# Redesigning a minibinder against a GCN5-related N-acetyltransferase

The target is a GCN5-related N-acetyltransferase with the sequence: MDFSYKYITGDCLSSAELYTILMLRSEVFVVEQNCVYQDIDGEDLSQLTTHVICYSQDKKVAAYSRILYQHTSETGLAKIGRVIVQKKFRGLRLGSSLLQHSIDQIKQEKSANTITGMKLSAQSHLAKFYGALGFTSVGDVYDEDGIPHIDMISDLS

The starting minibinder is: MKELLKMTPEELKEYLEKMRKEMEPGEFQRFMRAVSLNPELREKFDEELDEIIKEGIDYGLLPLR

Structure prediction before any mutation:
């Protein structure tokens, strides 16, 4: 089964693409994980947001992530979040593939002078997995929606 | 959690694979979080738990918010 990746800035999303992305995020984070939070947070339509979409051969969304560049001018760090594998496409090793494609996209961005690294907010029990991808924990564990989290950073030097 | 500590690495992997198949995705996520944060389980089964976490992410049961 072949997959393809598309990278779309928030200001270039079609209505259909946006709807599909938000439907997937609601299905996984809210319905499946029973987590009530403000998933639609005002960041999705910015030109400083890149949506990473993994499509199956039949043009279904198989996996998704979001890259935020809104704070790179202050911190030098692009943020990866909203990492999802669609239920139908689970068990096909897409989670690690999606993360690697997201990392590679950050490395290729034209604003390389202002991007010195990447960050993510990891649930703390996943920290060793992200460590294997080159991320290092920074700061203390903190609570977010009742779940312990830690910030992690990877240098793009 | 005490019963997991009595298992061999092979028994643990089989048990967690069974739980992955039997539990609802959100339930499995919460279960793996509790197991992965247990200091005694990490001490005894660190490598095995890392493999199961990677499978959970690759299988799409442990998303990053």
């Amino acid at each position: 089964m072949d997959f393809s990746y598309k990278y779309i800035t928030g200001d270039c999303l079609s209505s259909a693409e946006l709807y599909t992305i938000l439907m997937l995020r609601s299905e996984v984070f809210v319905v499946e994980q029973n987590c009530v939070y403000q998933d639609i947070d005002g960041e999705d339509l910015s030109q400083l947001t890149t949506h990473v979409i993994c499509y199956s051969q039949d043009k279904k969304v198989a996996a998704y992530s979001r890259i935020l560049y809104q704070h790179t001018s202050e911190t030098g760090l692009a943020k990866i979040g909203r990492v999802i594998v669609q239920k139908k496409f689970r068990g096909l090793r897409l989670g690690s593939s999606l993360l690697q494609h997201s990392i590679d996209q950050i490395k290729q961005e034209k604003s390389a002078n202002t991007i010195t690294g990447m960050k993510l907010s990891a649930q703390s029990h996943l920290a060793k997995f992200y460590g294997a991808l080159g991320f290092t924990s920074v700061g203390d564990v903190y609570d977010e929606d009742g779940i312990p989290h830690i910030d992690m950073i990877s240098d793009l030097s | 959690m005490k019963e997991l500590l009595k298992m061999t690495p092979e028994e643990l992997k089989e048990y967690l694979e069974k739980m992955r198949k039997e539990m609802e995705p959100g339930e499995f996520q919460r279960f793996m979080r509790a197991v992965s944060l247990n200091p005694e389980l990490r001490e005894k089964f660190d490598e095995e738990l890392d493999e199961i976490i990677k499978e959970g992410i690759d299988y799409g049961l442990l998303p990053l918010r």

All structures and binding outcomes here are computed, not measured.

1. The first mutant is D50R/I57Q/R65I. In the starting binder, Asp50 pairs with target Lys128, Ile57 rests on target Gly95 and Phe129, and Arg65 forms salt bridges with target Glu144 and Asp145. In summary, the prediction is a setback, and the starting design remains the incumbent. No reliable pose emerges, but the lost salt bridges and a polar group facing target Phe129 are plausible costs.

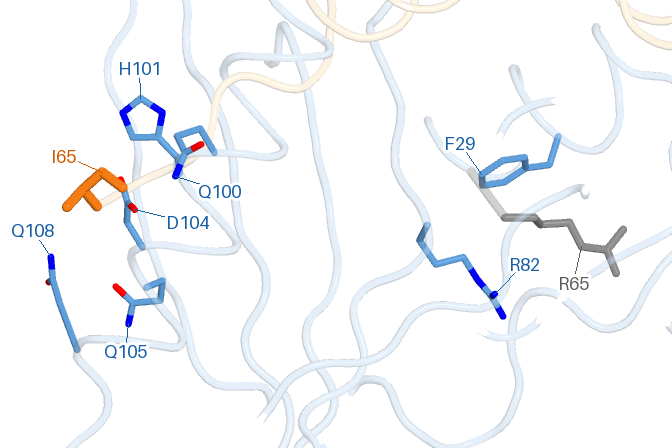
R65I laid onto the earlier pose, with the old side chain gray, the new one orange, and target residues, including Phe29 and Arg82, blue. In every panel, a dashed line is a polar contact in that particular model; a bond that most other predictions lack is treated as absent in the text.

2. M32Q/L37I/L64E alters Met32, which grazes target His125, Leu37, which leans on it, and Leu64, which nestles among target Val83, Leu120 and Tyr130. Were the binder to take on these substitutions, the predicted result would be a loss of binding. The mutant cannot be placed with confidence. My main suspect is the carboxylate, which would be costly to bury in a hydrophobic pocket.

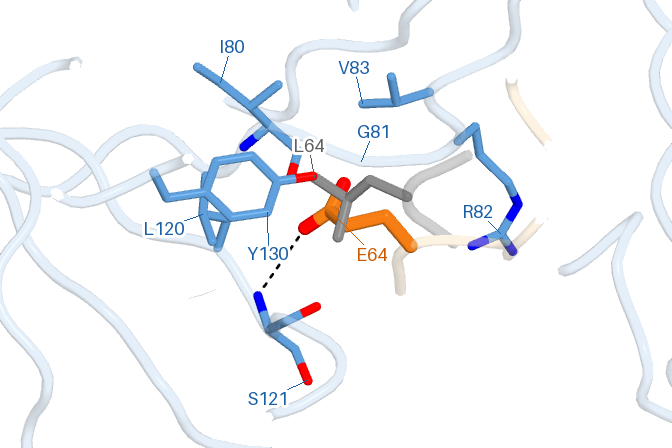
L64E with target Val83, Leu120 and Tyr130.

3. L37A/R42K/R65K trims Leu37, which lies against target His125, and exchanges Arg42, near target Lys128, and Arg65, which stretches across target Phe29, Cys35 and Tyr37. This mutant gives a predicted loss of affinity. Its pose is uncertain, but since every charge is preserved, side-chain shape or hydrogen bonding probably matters at one or more of these sites.

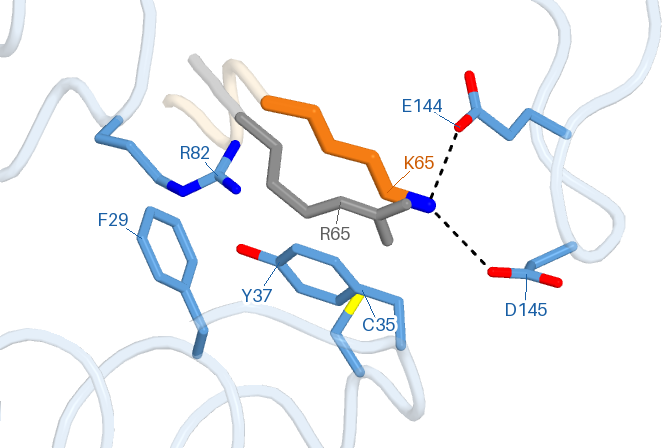
R65K with target Phe29, Tyr37, Glu144 and Asp145.

4. D50W/L64H/R65W puts rings in place of Asp50, the partner of target Lys128, and of Leu64 and Arg65, whose backbones hydrogen-bond to target Arg82. The computed verdict is a setback. Without a dependable structure, I can only suggest that the tryptophans sacrifice salt bridges while histidine is too polar for the leucine's pocket.

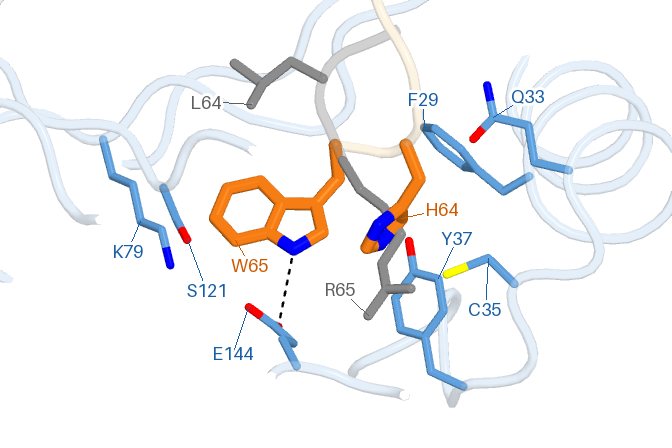
R65W and L64H with target Phe29, Tyr37 and Ser121.

5. In I53P/P63F/R65K, the outgoing Ile53 brushes target His125, Leu126 and Phe129, Pro63 sits against target Phe29 and Gln33, and Arg65 reaches target Glu144 and Asp145. With these substitutions, the binder would be expected to bind less well. No convincing complex is modelled. Proline could disrupt the binder's fourth helix, though its effect cannot be separated from the others.

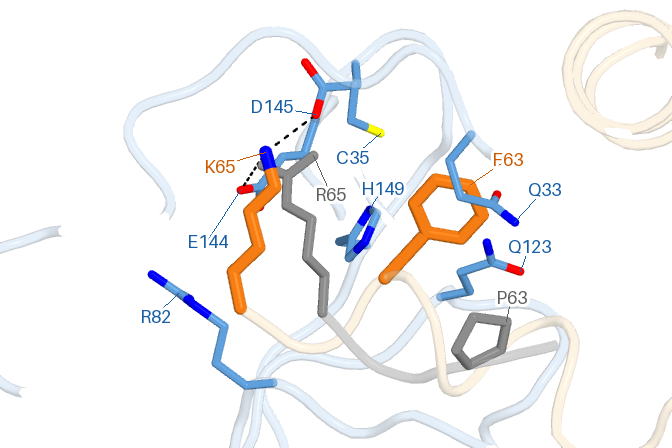
R65K and P63F with target Gln33, Cys35 and Asp145.

6. R30L/R33M/I53L replaces Arg30, which skims target Gln33, and Arg33, which hydrogen-bonds to target Gln123 and lies along His125 and Ile147, as well as the lightly engaged Ile53. Predicted affinity falls. The new contacts are unresolved, but methionine cannot reproduce arginine's hydrogen bonding, which may contribute.

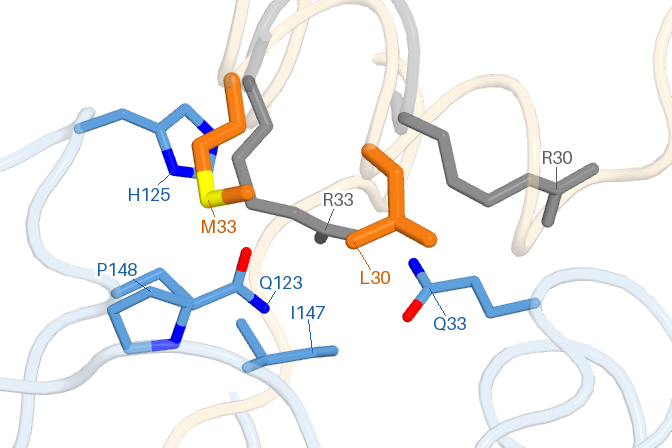
R33M and R30L with target Gln33, Gln123, His125 and Ile147.

7. I57F/Y59D/L64I changes Ile57, on target Gly95 and Phe129, Tyr59, on target Gly91, and Leu64, in the hydrophobic pocket. The prediction comes out as an improvement, and this mutant becomes the incumbent. Phe57 keeps the old contacts and extends to target Ser96, Leu99 and Tyr130. Asp59 adds a backbone hydrogen bond to target Gly91, while Ile64 keeps its backbone bonds but loses target Leu120. Elsewhere, binder Glu24 pairs with target Lys87, and binder Ile53 settles onto target Leu126 and Phe129. Fuller packing by the phenyl ring is an attractive explanation, although no substitution is tested alone.

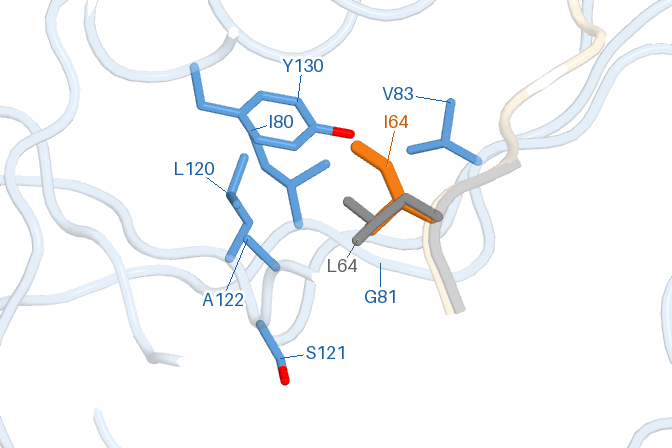
L64I with target Val83, Leu120 and Tyr130.

8. R42G/D59V/I64V acts on Arg42, near target Lys128, Asp59, bonded to target Gly91, and Ile64, against target Val83 and Tyr130. Were the incumbent to adopt this set, a large loss of binding would be predicted. There is no trustworthy pose to inspect. Glycine and valine may destabilize the binder's fourth helix, and Val64 may underfill the pocket.

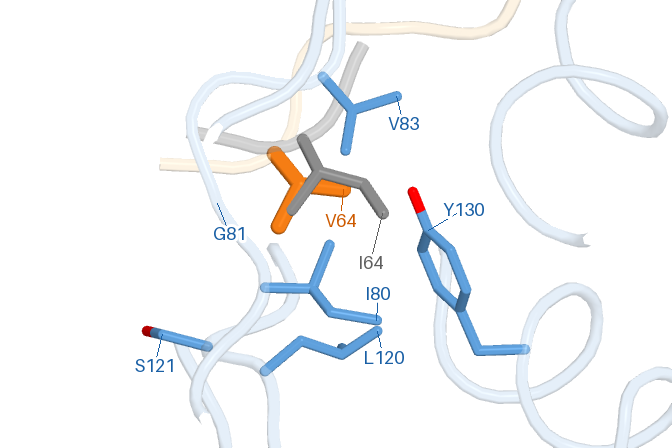
I64V with target Val83, Leu120 and Tyr130.

9. G26N/L62F/I64L replaces Gly26, just in reach of target Glu32 and Gln33, and Leu62, grazing target Leu126 and Tyr130, and returns the pocket residue Ile64 to leucine. The mutant shows a large predicted gain in affinity and takes over as incumbent. Asn26 now meets target Gln33, Phe62 rests on target Leu126, and binder Pro63 picks up target Val28. Leu64 contacts target Ile80, Gly81, Val83 and Leu120. Leucine's branching may suit the pocket better than isoleucine's, but the other new packing could matter as much.

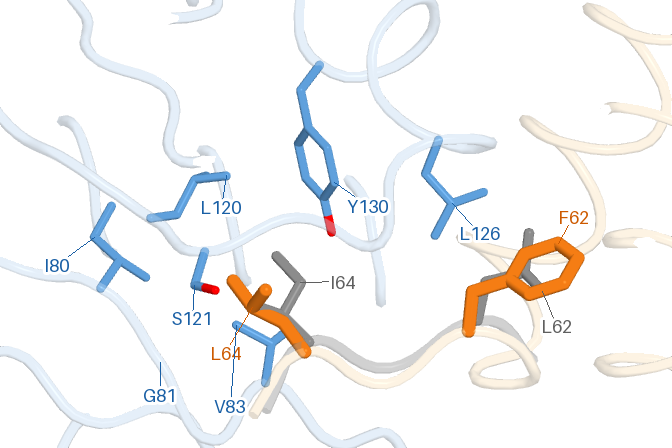
I64L and L62F with target Ile80, Val83, Leu120 and Leu126.

10. Q29N/P63Y/R65N exchanges Gln29, hydrogen-bonded to target Gln33, Pro63, on target Val28, Phe29 and Gln33, and Arg65, paired with target Asp145. In sum, this is a predicted improvement, and all three substitutions carry forward. Asn29 only brushes target Gln33, while Tyr63 covers target Phe29, Gln33 and Cys35. Asn65 gives up the salt bridge but hydrogen-bonds to target Tyr37 and retains the backbone bonds to target Arg82. Binder Asp58 trades its hydrogen bonds to target Ser96 for packing. A terminal positive charge thus appears dispensable here, perhaps because the new ring and amide compensate.

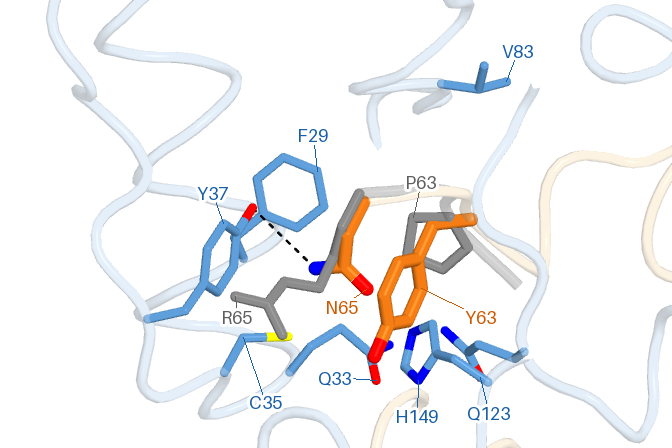
R65N and P63Y with target Phe29, Gln33, Cys35 and Tyr37.

11. N29Y/S36Y/F57H involves Asn29, at the edge of target Gln33, Ser36, against target His125, and Phe57, seated among target Gly95, Leu99, Phe129 and Tyr130. Taking these on would bring a large loss of modelled binding. The pose is unreliable, but histidine probably suits that hydrophobic patch poorly, as glutamine may have earlier, and the tyrosines could crowd the interface.

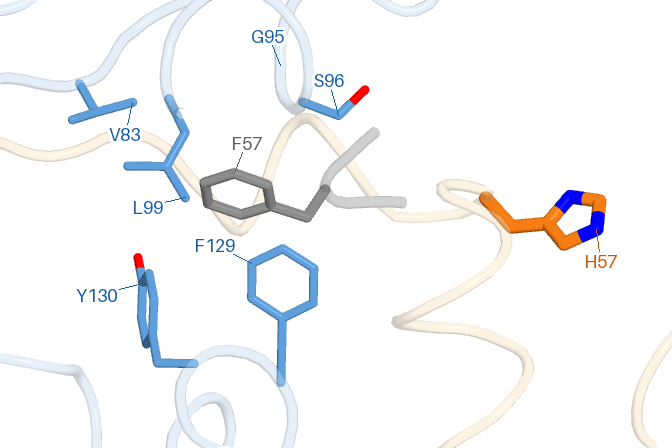
F57H laid onto the earlier pose, with target Gly95, Leu99, Phe129 and Tyr130.

12. D58N/Y63S/N65I replaces Asp58, salt-bridged to target Arg93, Tyr63, across target Phe29, Gln33 and Cys35, and Asn65, hydrogen-bonded to target Tyr37. Predicted affinity drops sharply. Asn58 hydrogen-bonds to target Ser96 but lacks the salt bridge. Ser63 bonds to target Gln33 and, through its backbone, Gln123, yet no longer reaches target Cys35. Ile65 loses the hydrogen bond to target Tyr37 and the backbone pairing with target Arg82. The new polar contacts apparently do not repay the lost charge pairing, packing and tail anchoring.

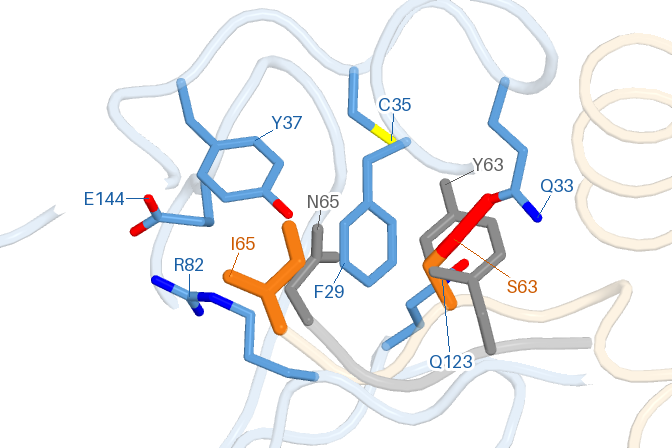
Y63S and N65I with target Phe29, Gln33, Tyr37 and Arg82.

13. K54V/F62E/L64Y changes Lys54, which lies on target Phe129 near the like-charged Arg93, Phe62, on target Leu126, and the pocket residue Leu64. The computed verdict is a major setback, with no credible pose. Any relief of charge repulsion is probably outweighed by an oversized Tyr64 or by Glu62 facing a nonpolar surface.

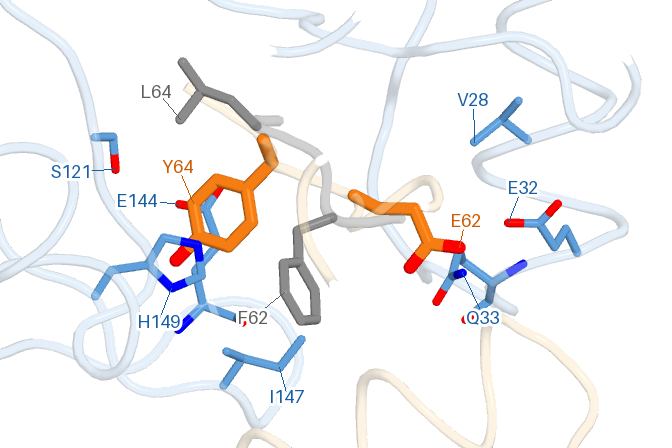
L64Y and F62E laid onto the earlier pose, with target Val28, Glu32, Ser121 and His149.

14. P25N/F57V/L64R swaps out Pro25, against target Glu32, Phe57, in the patch around target Leu99, and Leu64, beside target Val83 and Leu120. Were the binder to accept these, its predicted binding would be far weaker. The complex is poorly defined, but valine would likely leave the patch underfilled, and arginine brings a long, charged chain to a hydrophobic pocket.

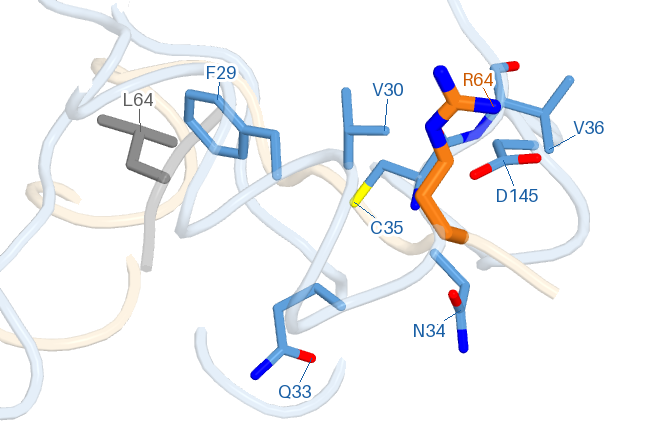
L64R laid onto the earlier pose, with target Phe29, Gln33, Cys35 and Asp145.

15. L37F/D59Y/N65R enlarges Leu37, on target His125, and restores the starting residues in place of Asp59, now paired with target Arg93, and Asn65, bonded to target Tyr37. This mutant gives a large predicted loss of affinity and no settled pose. Both restored residues occur in earlier incumbents, so crowding by Phe37 is possible, but so is the cost of the surrendered polar contacts.

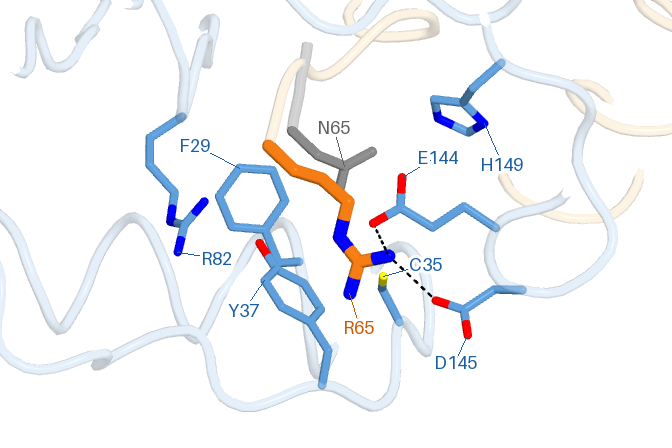
N65R with target Tyr37, Arg82, Glu144 and Asp145.

16. D50E/D59N lengthens Asp50, salt-bridged to target Lys128, and neutralizes Asp59, which contacts target Gly91 and Arg93. Overall, the prediction is an improvement, giving a new incumbent. Glu50 still lies along target Lys128 and hydrogen-bonds to the backbone of target Phe129. Asn59 keeps target Gly91 and bonds to the backbone of target Leu92 and Arg93. Binder Arg42 gains a bond to the backbone of target His125, and binder Ile53 regains target Leu126 and Phe129, while binder Phe62 leaves target Leu126. Neither new residue keeps its predecessor's salt bridge, so hydrogen bonds to the target's main chain may be worth more here.

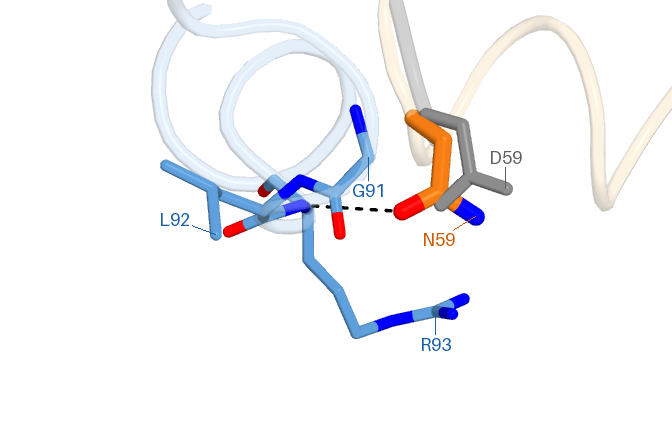
D59N with target Gly91, Leu92 and Arg93.

17. R42A/N59L/L64F replaces Arg42, bonded to target His125, Asn59, bonded to the target's Gly91 to Arg93 loop, and the pocket's Leu64. Adopting them would be expected to weaken binding greatly. Placement is uncertain, but alanine and leucine cannot make side-chain hydrogen bonds, and phenylalanine may be too bulky for the pocket.

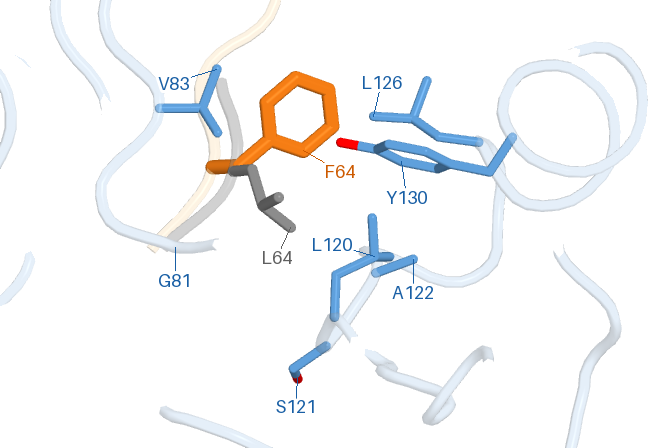
L64F with target Val83, Leu120 and Tyr130.

18. P25T/L61I/N65H changes Pro25, against target Glu32 and Lys87, Leu61, on target Arg90, and Asn65, bonded to target Tyr37 and Arg82. Predicted affinity falls steeply, and the incumbent stands. With no reliable pose, the contacts do not explain why such modest substitutions cost so much.

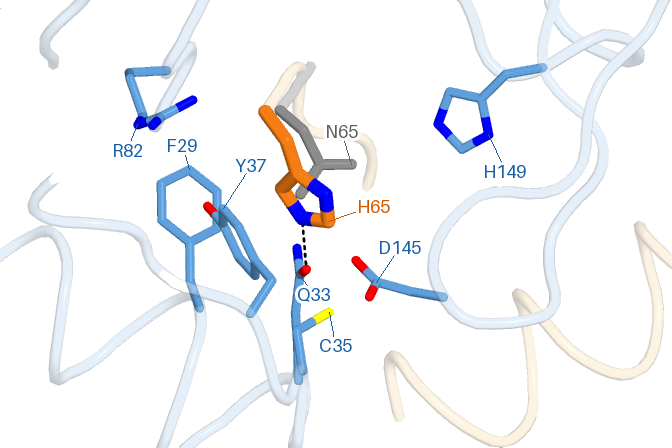
N65H with target Phe29, Tyr37 and Arg82.

The best design is mutant 16, which is predicted to bind far better than the start. It carries G26N/Q29N/D50E/I57F/Y59N/L62F/P63Y/R65N and reads: MKELLKMTPEELKEYLEKMRKEMEPNEFNRFMRAVSLNPELREKFDEELEEIIKEGFDNGLFYLN

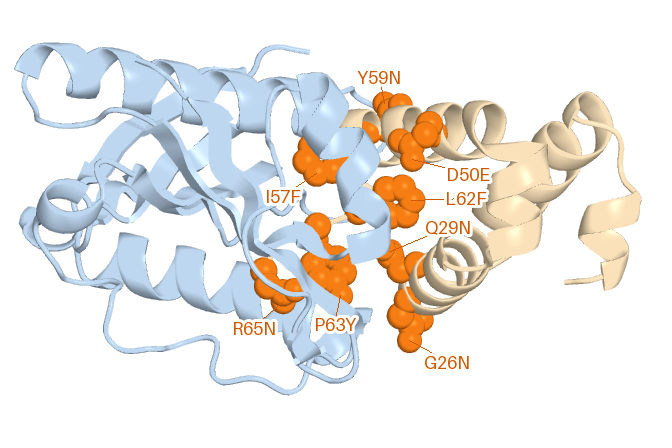
The final complex, with the target pale blue, the binder pale orange, and side chains that differ from the start as orange spheres.

The predictions favor a binder whose tail pairs with the backbone of target Arg82 and Val83 and places Leu64 in the adjoining hydrophobic pocket. Isoleucine is tolerated there, whereas smaller, aromatic and charged replacements appear only in losing mutants. On either side, they favor an aromatic Tyr63 over target Phe29, Gln33 and Cys35, and a compact amide, Asn65, bonded to target Tyr37.

Along the binder's fourth helix, the preference is for a large hydrophobic Phe57 against target Leu99, Phe129 and Tyr130, acidic Asp46 and Asp58 opposite target Lys128 and Arg93, and Arg42, Glu50 and Asn59 hydrogen-bonding to the target backbone. On the third helix, binder Arg33, Ser36 and Leu37 remain gathered around target His125.

The predictions argue against small or polar residues at binder position 57, hydrophobic ones at 59, and proline or glycine within the fourth helix. Because every mutant combines substitutions, each of these preferences is an inference from the overall pattern.